# Substitutions in a minibinder against a tetratricopeptide repeat protein

The starting design is a 65-residue minibinder that lays two helices across a helical surface of its target, a tetratricopeptide repeat protein from Bacteroides stercoris. All structures and binding outcomes here are computed predictions, not assay results.

Target sequence: MKWFILSFIGVLLWSCQGKTSSGTDGDEQVSVPDTVLAYKYKESGKKKSANGNQHGAIDDYTKAICFNPNYDTAYHNRGVVKAAIGDYNGAISDYNKAIEIIRKYVFRRTWI

Starting design: QSPSPAGLSREDLEEVERNLAILLELKREFPGDETIQEFVRGNRKFRDRPREIVEAAEAEAAAAQ

The predicted pose of the binder on its target:
Amino acid sequence: MKWFILSFIGVLLWSCQGKTSSGTDGDEQVSVPDTVLAYKYKESGKKKSANGNQHGAIDDYTKAICFNPNYDTAYHNRGVVKAAIGDYNGAISDYNKAIEIIRKYVFRRTWI
Amino acid sequence: QSPSPAGLSREDLEEVERNLAILLELKREFPGDETIQEFVRGNRKFRDRPREIVEAAEAEAAAAQ
Repeated sequence: MKWFILSFIGVLLWSCQGKTSSGTDGDEQVSVPDTVLAYKYKESGKKKSANGNQHGAIDDYTKAICFNPNYDTAYHNRGVVKAAIGDYNGAISDYNKAIEIIRKYVFRRTWI
Repeated sequence: QSPSPAGLSREDLEEVERNLAILLELKREFPGDETIQEFVRGNRKFRDRPREIVEAAEAEAAAAQ
């Protein structure tokens, strides 16, 4: 029932919170490192966008962000696809987040 | 009936311009960083479309006065 919520709000409420051990799915618990899985989904989204599957690309970038919430490139790429389909407010939100993250990263590099 | 922007306001456009200014500053400090270069390209391309939409709506409103 909860996974039948097709709205992006429902996906954000529980899909990003579903870490490996939260569910009761004894069968499909993946122990692959979150950063590796995040990269895999980011690359999958890039392929889907290149093939014209913009909504599939957004879904994959969203999964990448779920596994790595600080994935500045995944936010940026999701914003690019949102802009391409005319979701400009969604694109601005994703660009804001990507920029917030890269500013923190660069600040740490320059602090020394 | 005024043309409807794609849900964009002048405030949204100002935020886009601020974001681009931040990225251009980062590019100046780290000119070899490919992620920063990619972000500049994407945000610059994005800025042009919302700017065109908002400016066209404002020009039509001004012409109606």

On the binder's first helix, Asp12, Glu15 and Val16 gather around target Ile92. Binder Glu15 and Asn19 hydrogen-bond to target Asn96, while Asn19 and Leu23 meet target Ile99. On the second helix, Phe39 sits among target Asp72, Thr73, His76, Ala98 and Ile102, Asn43 rests against target Tyr95, and Phe46 occupies a neighbouring hydrophobic patch.

Each candidate is made from the baseline, the best design so far, and compared with it.

## L26A and F39T

Q: If the baseline acquires L26A and F39T, which way does binding move?

A: Sharply downward, the prediction says, and no reliable bound arrangement emerges. Binder Leu26 only grazes target Ile102, Arg103 and Val106, whereas Phe39 is closely surrounded. Trading its ring for a small threonine is the likelier cause, though the substitutions are not separated.

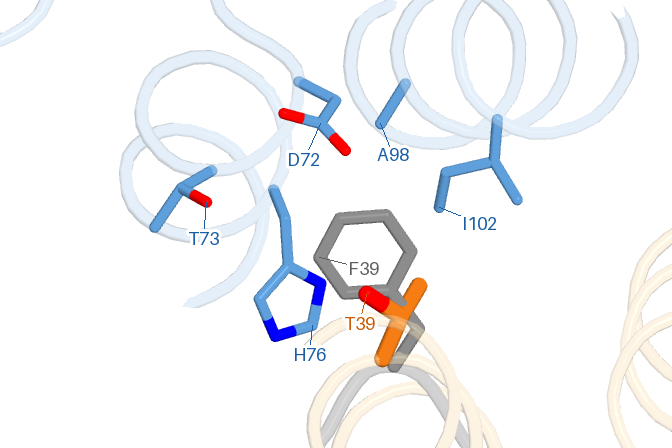
F39T is shown with the old side chain in gray, the new one in orange, and target Asp72, Thr73, His76, Ala98 and Ile102 in blue. Dashes in these pictures mark polar contacts in a single prediction; a bond that most other predictions lack is treated as absent in the text.

## E38A and F46V

Q: How would you characterise the impact of E38A and F46V on the bound state?

A: It is predicted to be destabilised. Binder Phe46 spans target Ala83, Tyr88, Ala91, Ile92 and Tyr95, but valine reaches only Tyr95. Binder residue 38 skims target His76 before and after, so lost hydrophobic coverage at 46 seems the better explanation.

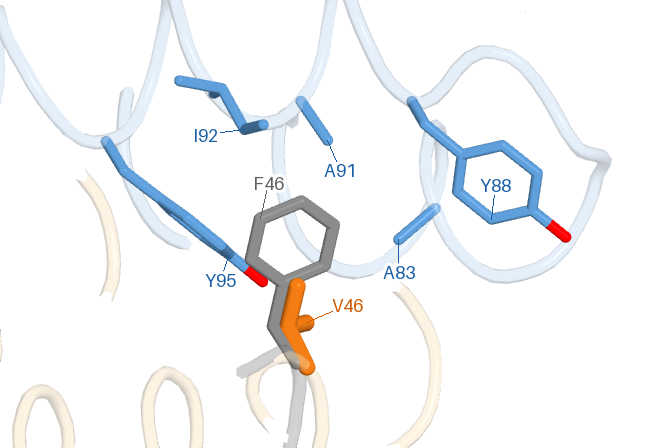
F46V is shown with target Ala83, Tyr88, Ala91, Ile92 and Tyr95.

## Q65A

Q: Does the Q65A candidate retain, exceed or fall short of the baseline's binding?

A: It is predicted to retain it. The binder's last residue makes no lasting contact with the target as glutamine or alanine. A tie leaves the baseline unchanged.

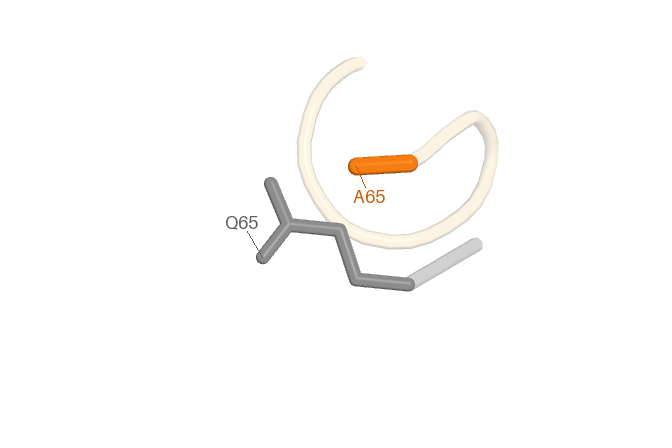
Q65A is shown with no target residue near enough to draw.

## L8P and E38M

Q: Is this binder improved by L8P and E38M?

A: It appears not; predicted binding hardly changes. Proline at binder loop position 8 keeps leucine's contact with target Tyr88. Binder Met38 lies against target Thr73 and His76, where glutamate only brushes His76 and Asn77, but the closer fit brings no net gain.

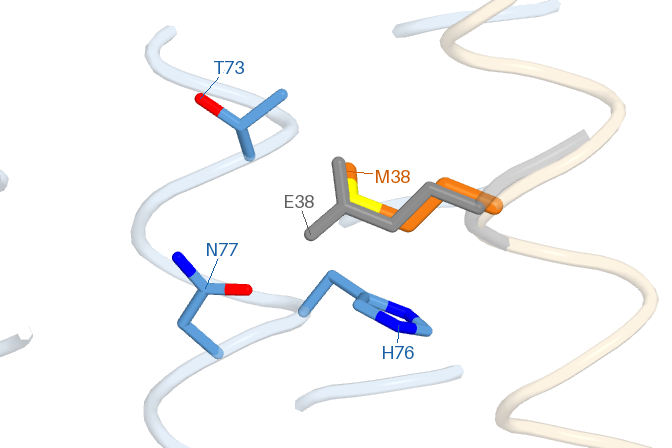
E38M is shown with target Thr73, His76 and Asn77.

## N43G

Q: Would N43G make the binder better?

A: Probably not; modelled binding looks worse. Binder Asn43 leans on target Tyr95, which glycine scarcely reaches. Binder Phe46 also trades target Tyr88 and Ile92 for Gly79, while Asn19 and Leu23 on the first helix pick up Tyr95. Glycine may leave a gap and loosen the second helix, shifting the fit.

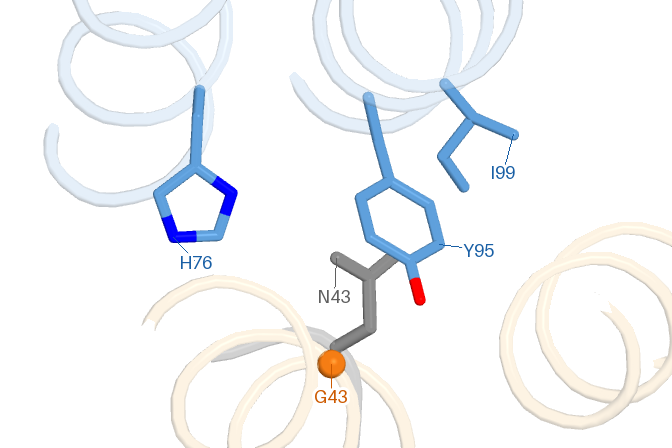
N43G is shown with target His76, Tyr95 and Ile99.

## E15T, F39T and N43H

Q: Suppose the baseline takes on E15T, F39T and N43H: where does binding go?

A: Far downward in the prediction, with no dependable placement on the target. The substitutions replace the binder's Glu15, which bonds to target Asn96, its Phe39 ring, and its Asn43 beside target Tyr95. Blame cannot be divided, although F39T again accompanies a large loss.

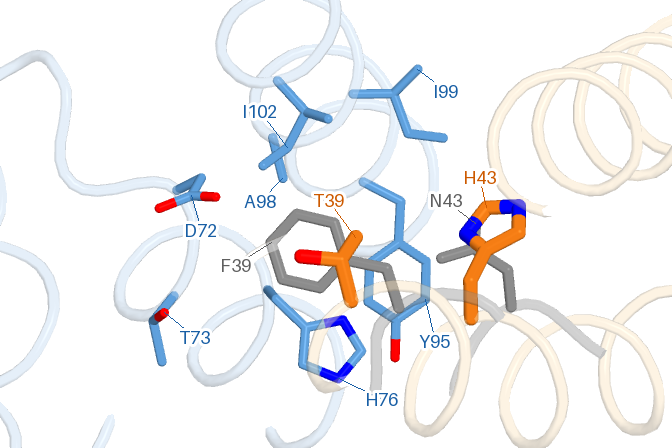
F39T and N43H are shown with target residues including His76, Tyr95 and Ile102.

## A6L and G7L

Q: What do A6L and G7L do to the bound state?

A: It is essentially unaltered in the model. Binder loop residues Ala6 and Gly7 lightly brush target Tyr88 and Asn89, respectively. Neither leucine settles against the target, so the added hydrophobic surface apparently goes unused.

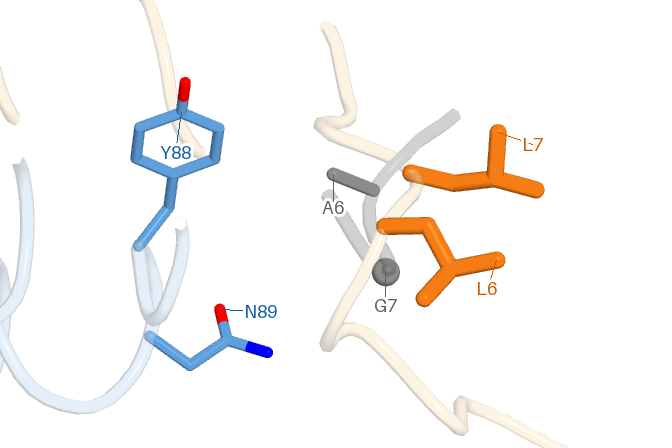
A6L and G7L are shown with target Tyr88 and Asn89.

## G7Q

Q: Does the G7Q candidate match, exceed or fall short of the baseline?

A: Its computed binding roughly matches. Binder Gly7 grazes target Asn89, and glutamine, though able to form hydrogen bonds, finds no regular partner on the target.

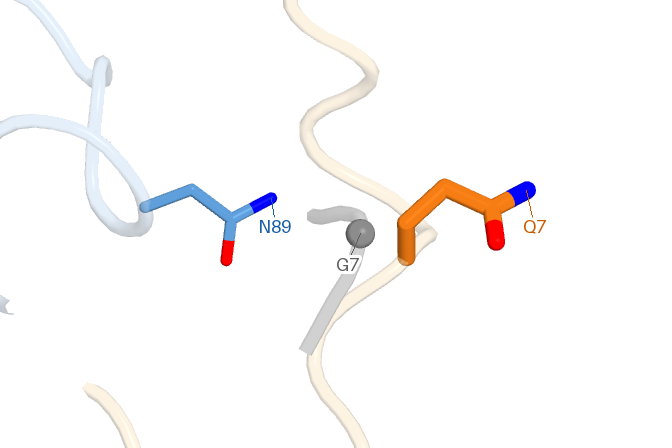
G7Q is shown with target Asn89.

## N19Q

Q: Is the binder improved by N19Q?

A: It appears not; predicted binding stays level. Binder Gln19 preserves asparagine's hydrogen bond to target Asn96 and its contact with Ile99, and the longer side chain also bonds to the backbone of target Ile92. The cost of ordering and desolvating it may cancel that benefit.

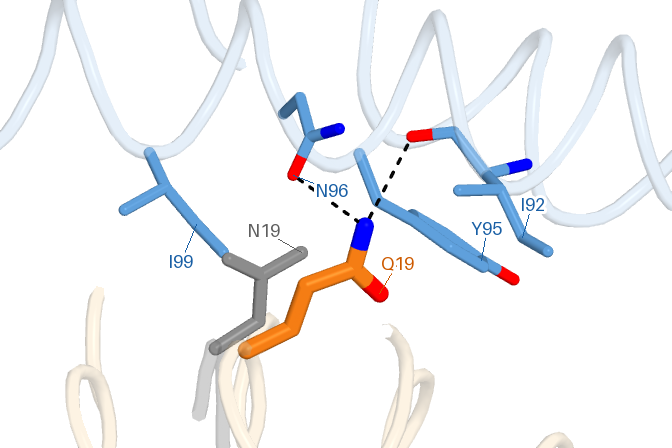
N19Q is shown with target Ile92, Tyr95, Asn96 and Ile99.

## D12Q

Q: Would D12Q make the binder better?

A: Probably, yes: predicted binding improves, and D12Q joins the baseline. Like aspartate, binder Gln12 rests against target Ile92, but it adds a hydrogen bond to target Asn89. A longer, neutral side chain plausibly reaches that partner more easily and suits the hydrophobic isoleucine better than a charged one.

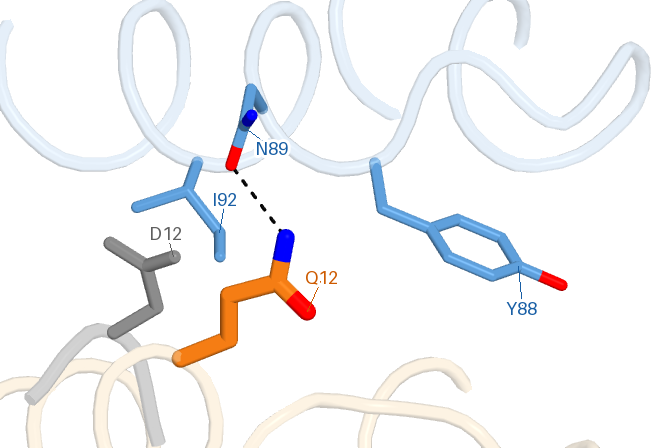
D12Q is shown with target Tyr88, Asn89 and Ile92.

## L23I

Q: If the baseline acquires L23I, which way does binding move?

A: Steeply downward, as modelled. Binder Leu23 sits against target Ile99, and with isoleucine no convincing complex emerges. The two side chains are equal in size, so shape is the likely issue: isoleucine branches nearer the backbone and may disturb the first helix or its packing.

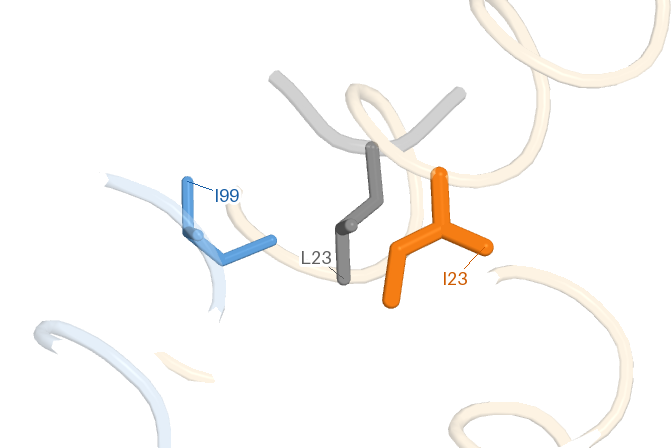
L23I is shown with target Ile99.

## P5Q and E15Q

Q: How would you describe the effect of P5Q and E15Q on the bound state?

A: Its predicted stability is about the same. Binder loop position 5 stays disengaged. Binder Gln15, like glutamate, touches target Ile92 and hydrogen-bonds to Asn96, suggesting that the charge is dispensable.

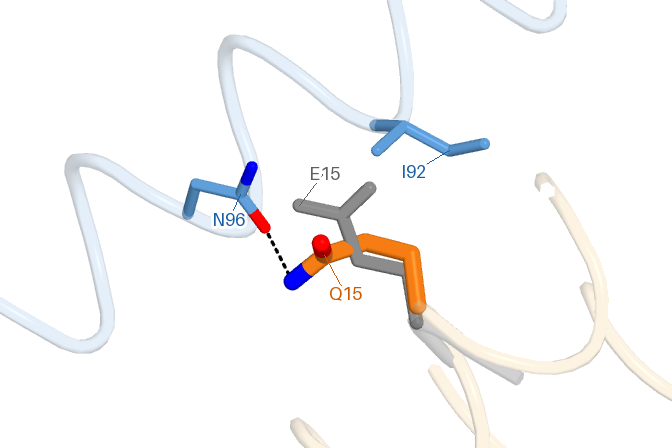
E15Q is shown with target Ile92 and Asn96.

## E15Q, F30R and I53L

Q: With E15Q, F30R and I53L, does the candidate retain, exceed or fall short of the baseline's binding?

A: It is predicted to exceed it, and all three are carried forward. Binder loop residue Phe30 contacts target Val106 and Thr110; arginine keeps Val106 and hydrogen-bonds to its backbone. Binder Gln15 preserves glutamate's contacts, and position 53 has no persistent partner in either model.

Elsewhere, binder Leu26 gains target Val106 and Phe107, and binder Glu29 also meets Phe107. Binder Ile22 loses target Arg103, and binder Asp33 loses its salt bridge to target Arg109. A new fit around Arg30 could explain the gain, but no candidate isolates it.

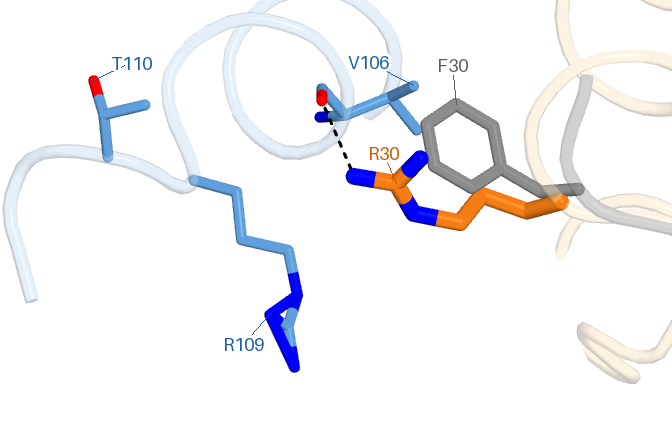
F30R is shown with target Val106, Arg109 and Thr110.

## D33N and P50V

Q: Is this binder improved by D33N and P50V?

A: It appears so: computed binding strengthens, and both enter the baseline. Binder Asp33 only skims target Tyr105, and Asn33, Pro50 and Val50 have no lasting target contact. Binder Leu53 gains target Tyr88, while binder Gln15 loses target Ile92 and Asn96. These contacts do not explain the result; replacing proline might help the second helix, but that is conjecture.

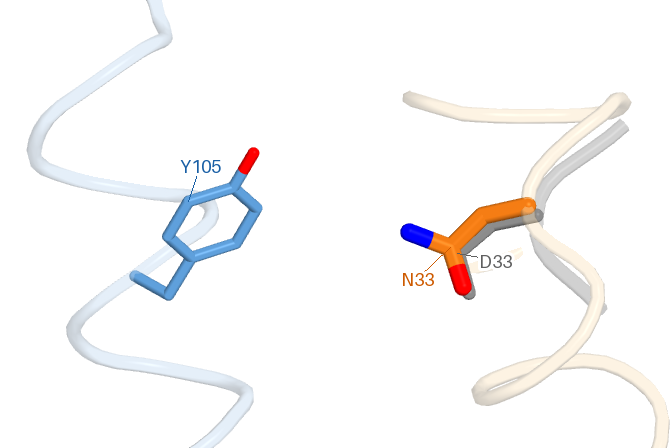
D33N is shown with target Tyr105.

## F39Y

Q: Would F39Y make the binder better?

A: Probably not; predicted binding looks unchanged, so Phe39 stays. Binder Tyr39 keeps a ring against target Asp72, His76 and Ile102 and adds hydrogen bonds to Asp72 and Thr73. It loses target Ala98, however, and binder Thr35 leaves target Ile102. The new bonds may merely repay those losses and the cost of burying a hydroxyl.

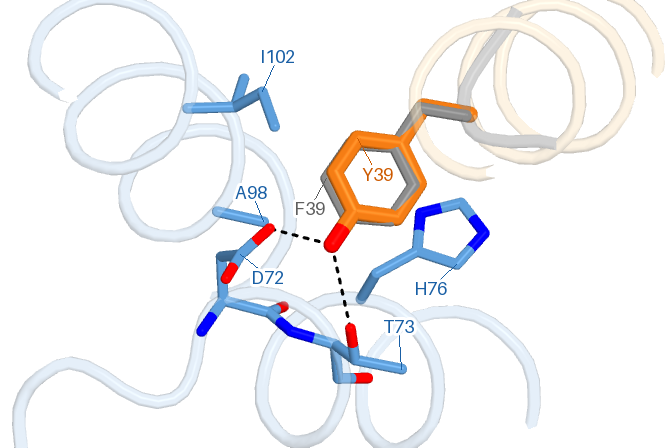
F39Y is shown with target Asp72, Thr73, His76, Ala98 and Ile102.

## F39T and R49F

Q: Suppose the baseline takes on F39T and R49F: where does binding go?

A: A long way down, according to the prediction. Binder Thr39 holds target His76 and Ile102 but gives up Asp72, Thr73 and Ala98. Further along the second helix, position 49 meets target Tyr88 as either residue. An underfilled site at 39 is the likelier cause, though F39T is not tested alone.

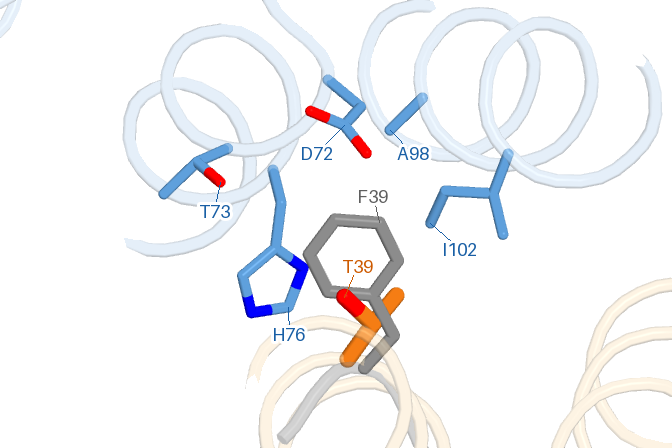
F39T is shown with target Asp72, Thr73, His76, Ala98 and Ile102.

## F39K and N43V

Q: How do F39K and N43V affect the bound state?

A: It is predicted to be destabilised. Binder Lys39 reaches target His76 and Ile102, forms a salt bridge with Asp72 and hydrogen-bonds to Thr73, but loses Ala98. Binder Val43 keeps asparagine's contact with target Tyr95. A flexible lysine may replace a ring poorly, or valine may suit the helix badly; the effects cannot be separated.

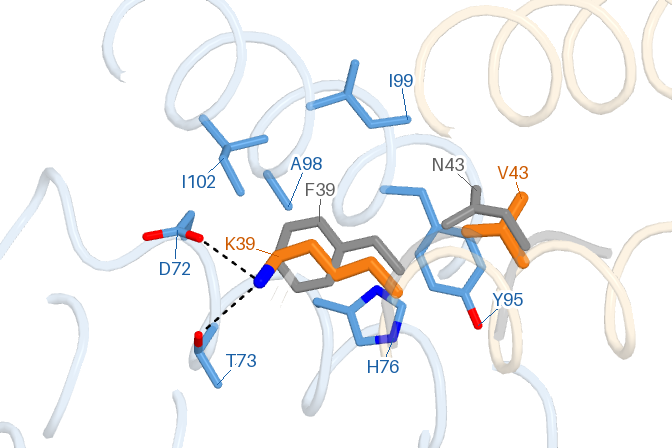
F39K and N43V are shown with target residues including Asp72, Thr73, His76 and Tyr95.

## The final design

The best design carries D12Q, E15Q, F30R, D33N, P50V and I53L. It is predicted to bind far better than the starting design, and its interface is modelled with confidence.

Final sequence: QSPSPAGLSREQLEQVERNLAILLELKRERPGNETIQEFVRGNRKFRDRVRELVEAAEAEAAAAQ

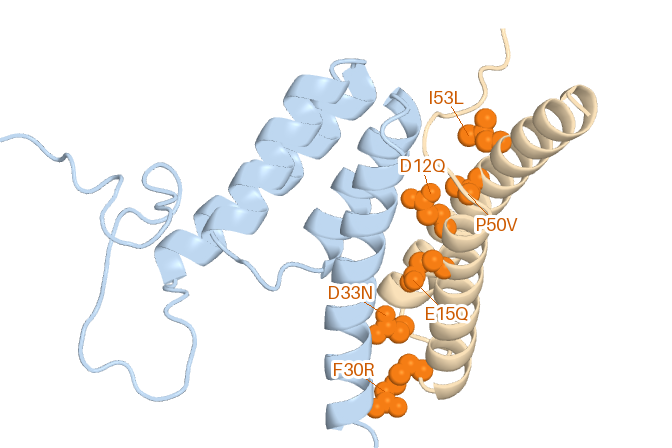
The whole final complex is shown with the target in pale blue, the binder in pale orange and the side chains that differ from the start as orange spheres.

## What this target wants from a binder

The predictions favor aromatic anchors on the binder's second helix: phenylalanine or tyrosine at 39, beside target His76 and Ile102, and phenylalanine at 46, against target Ile92 and Tyr95. They also favor keeping binder Asn43 on target Tyr95 and binder Leu23 on target Ile99.

Around this core, they favor glutamine at binder position 12 to reach target Asn89, and accept asparagine or glutamine at 19 for target Asn96. Binder Arg30, beside target Val106, is supported only together with Gln15 and Leu53, and binder Asn33 and Val50 only as a pair.

The predictions argue against isoleucine at binder position 23 and glycine at 43 and, from combined substitutions, against threonine or lysine at 39 and valine at 46. The substitutions tried at binder positions 5 to 8 and 65 make little difference, and an extra hydrogen bond or salt bridge does not guarantee stronger predicted binding.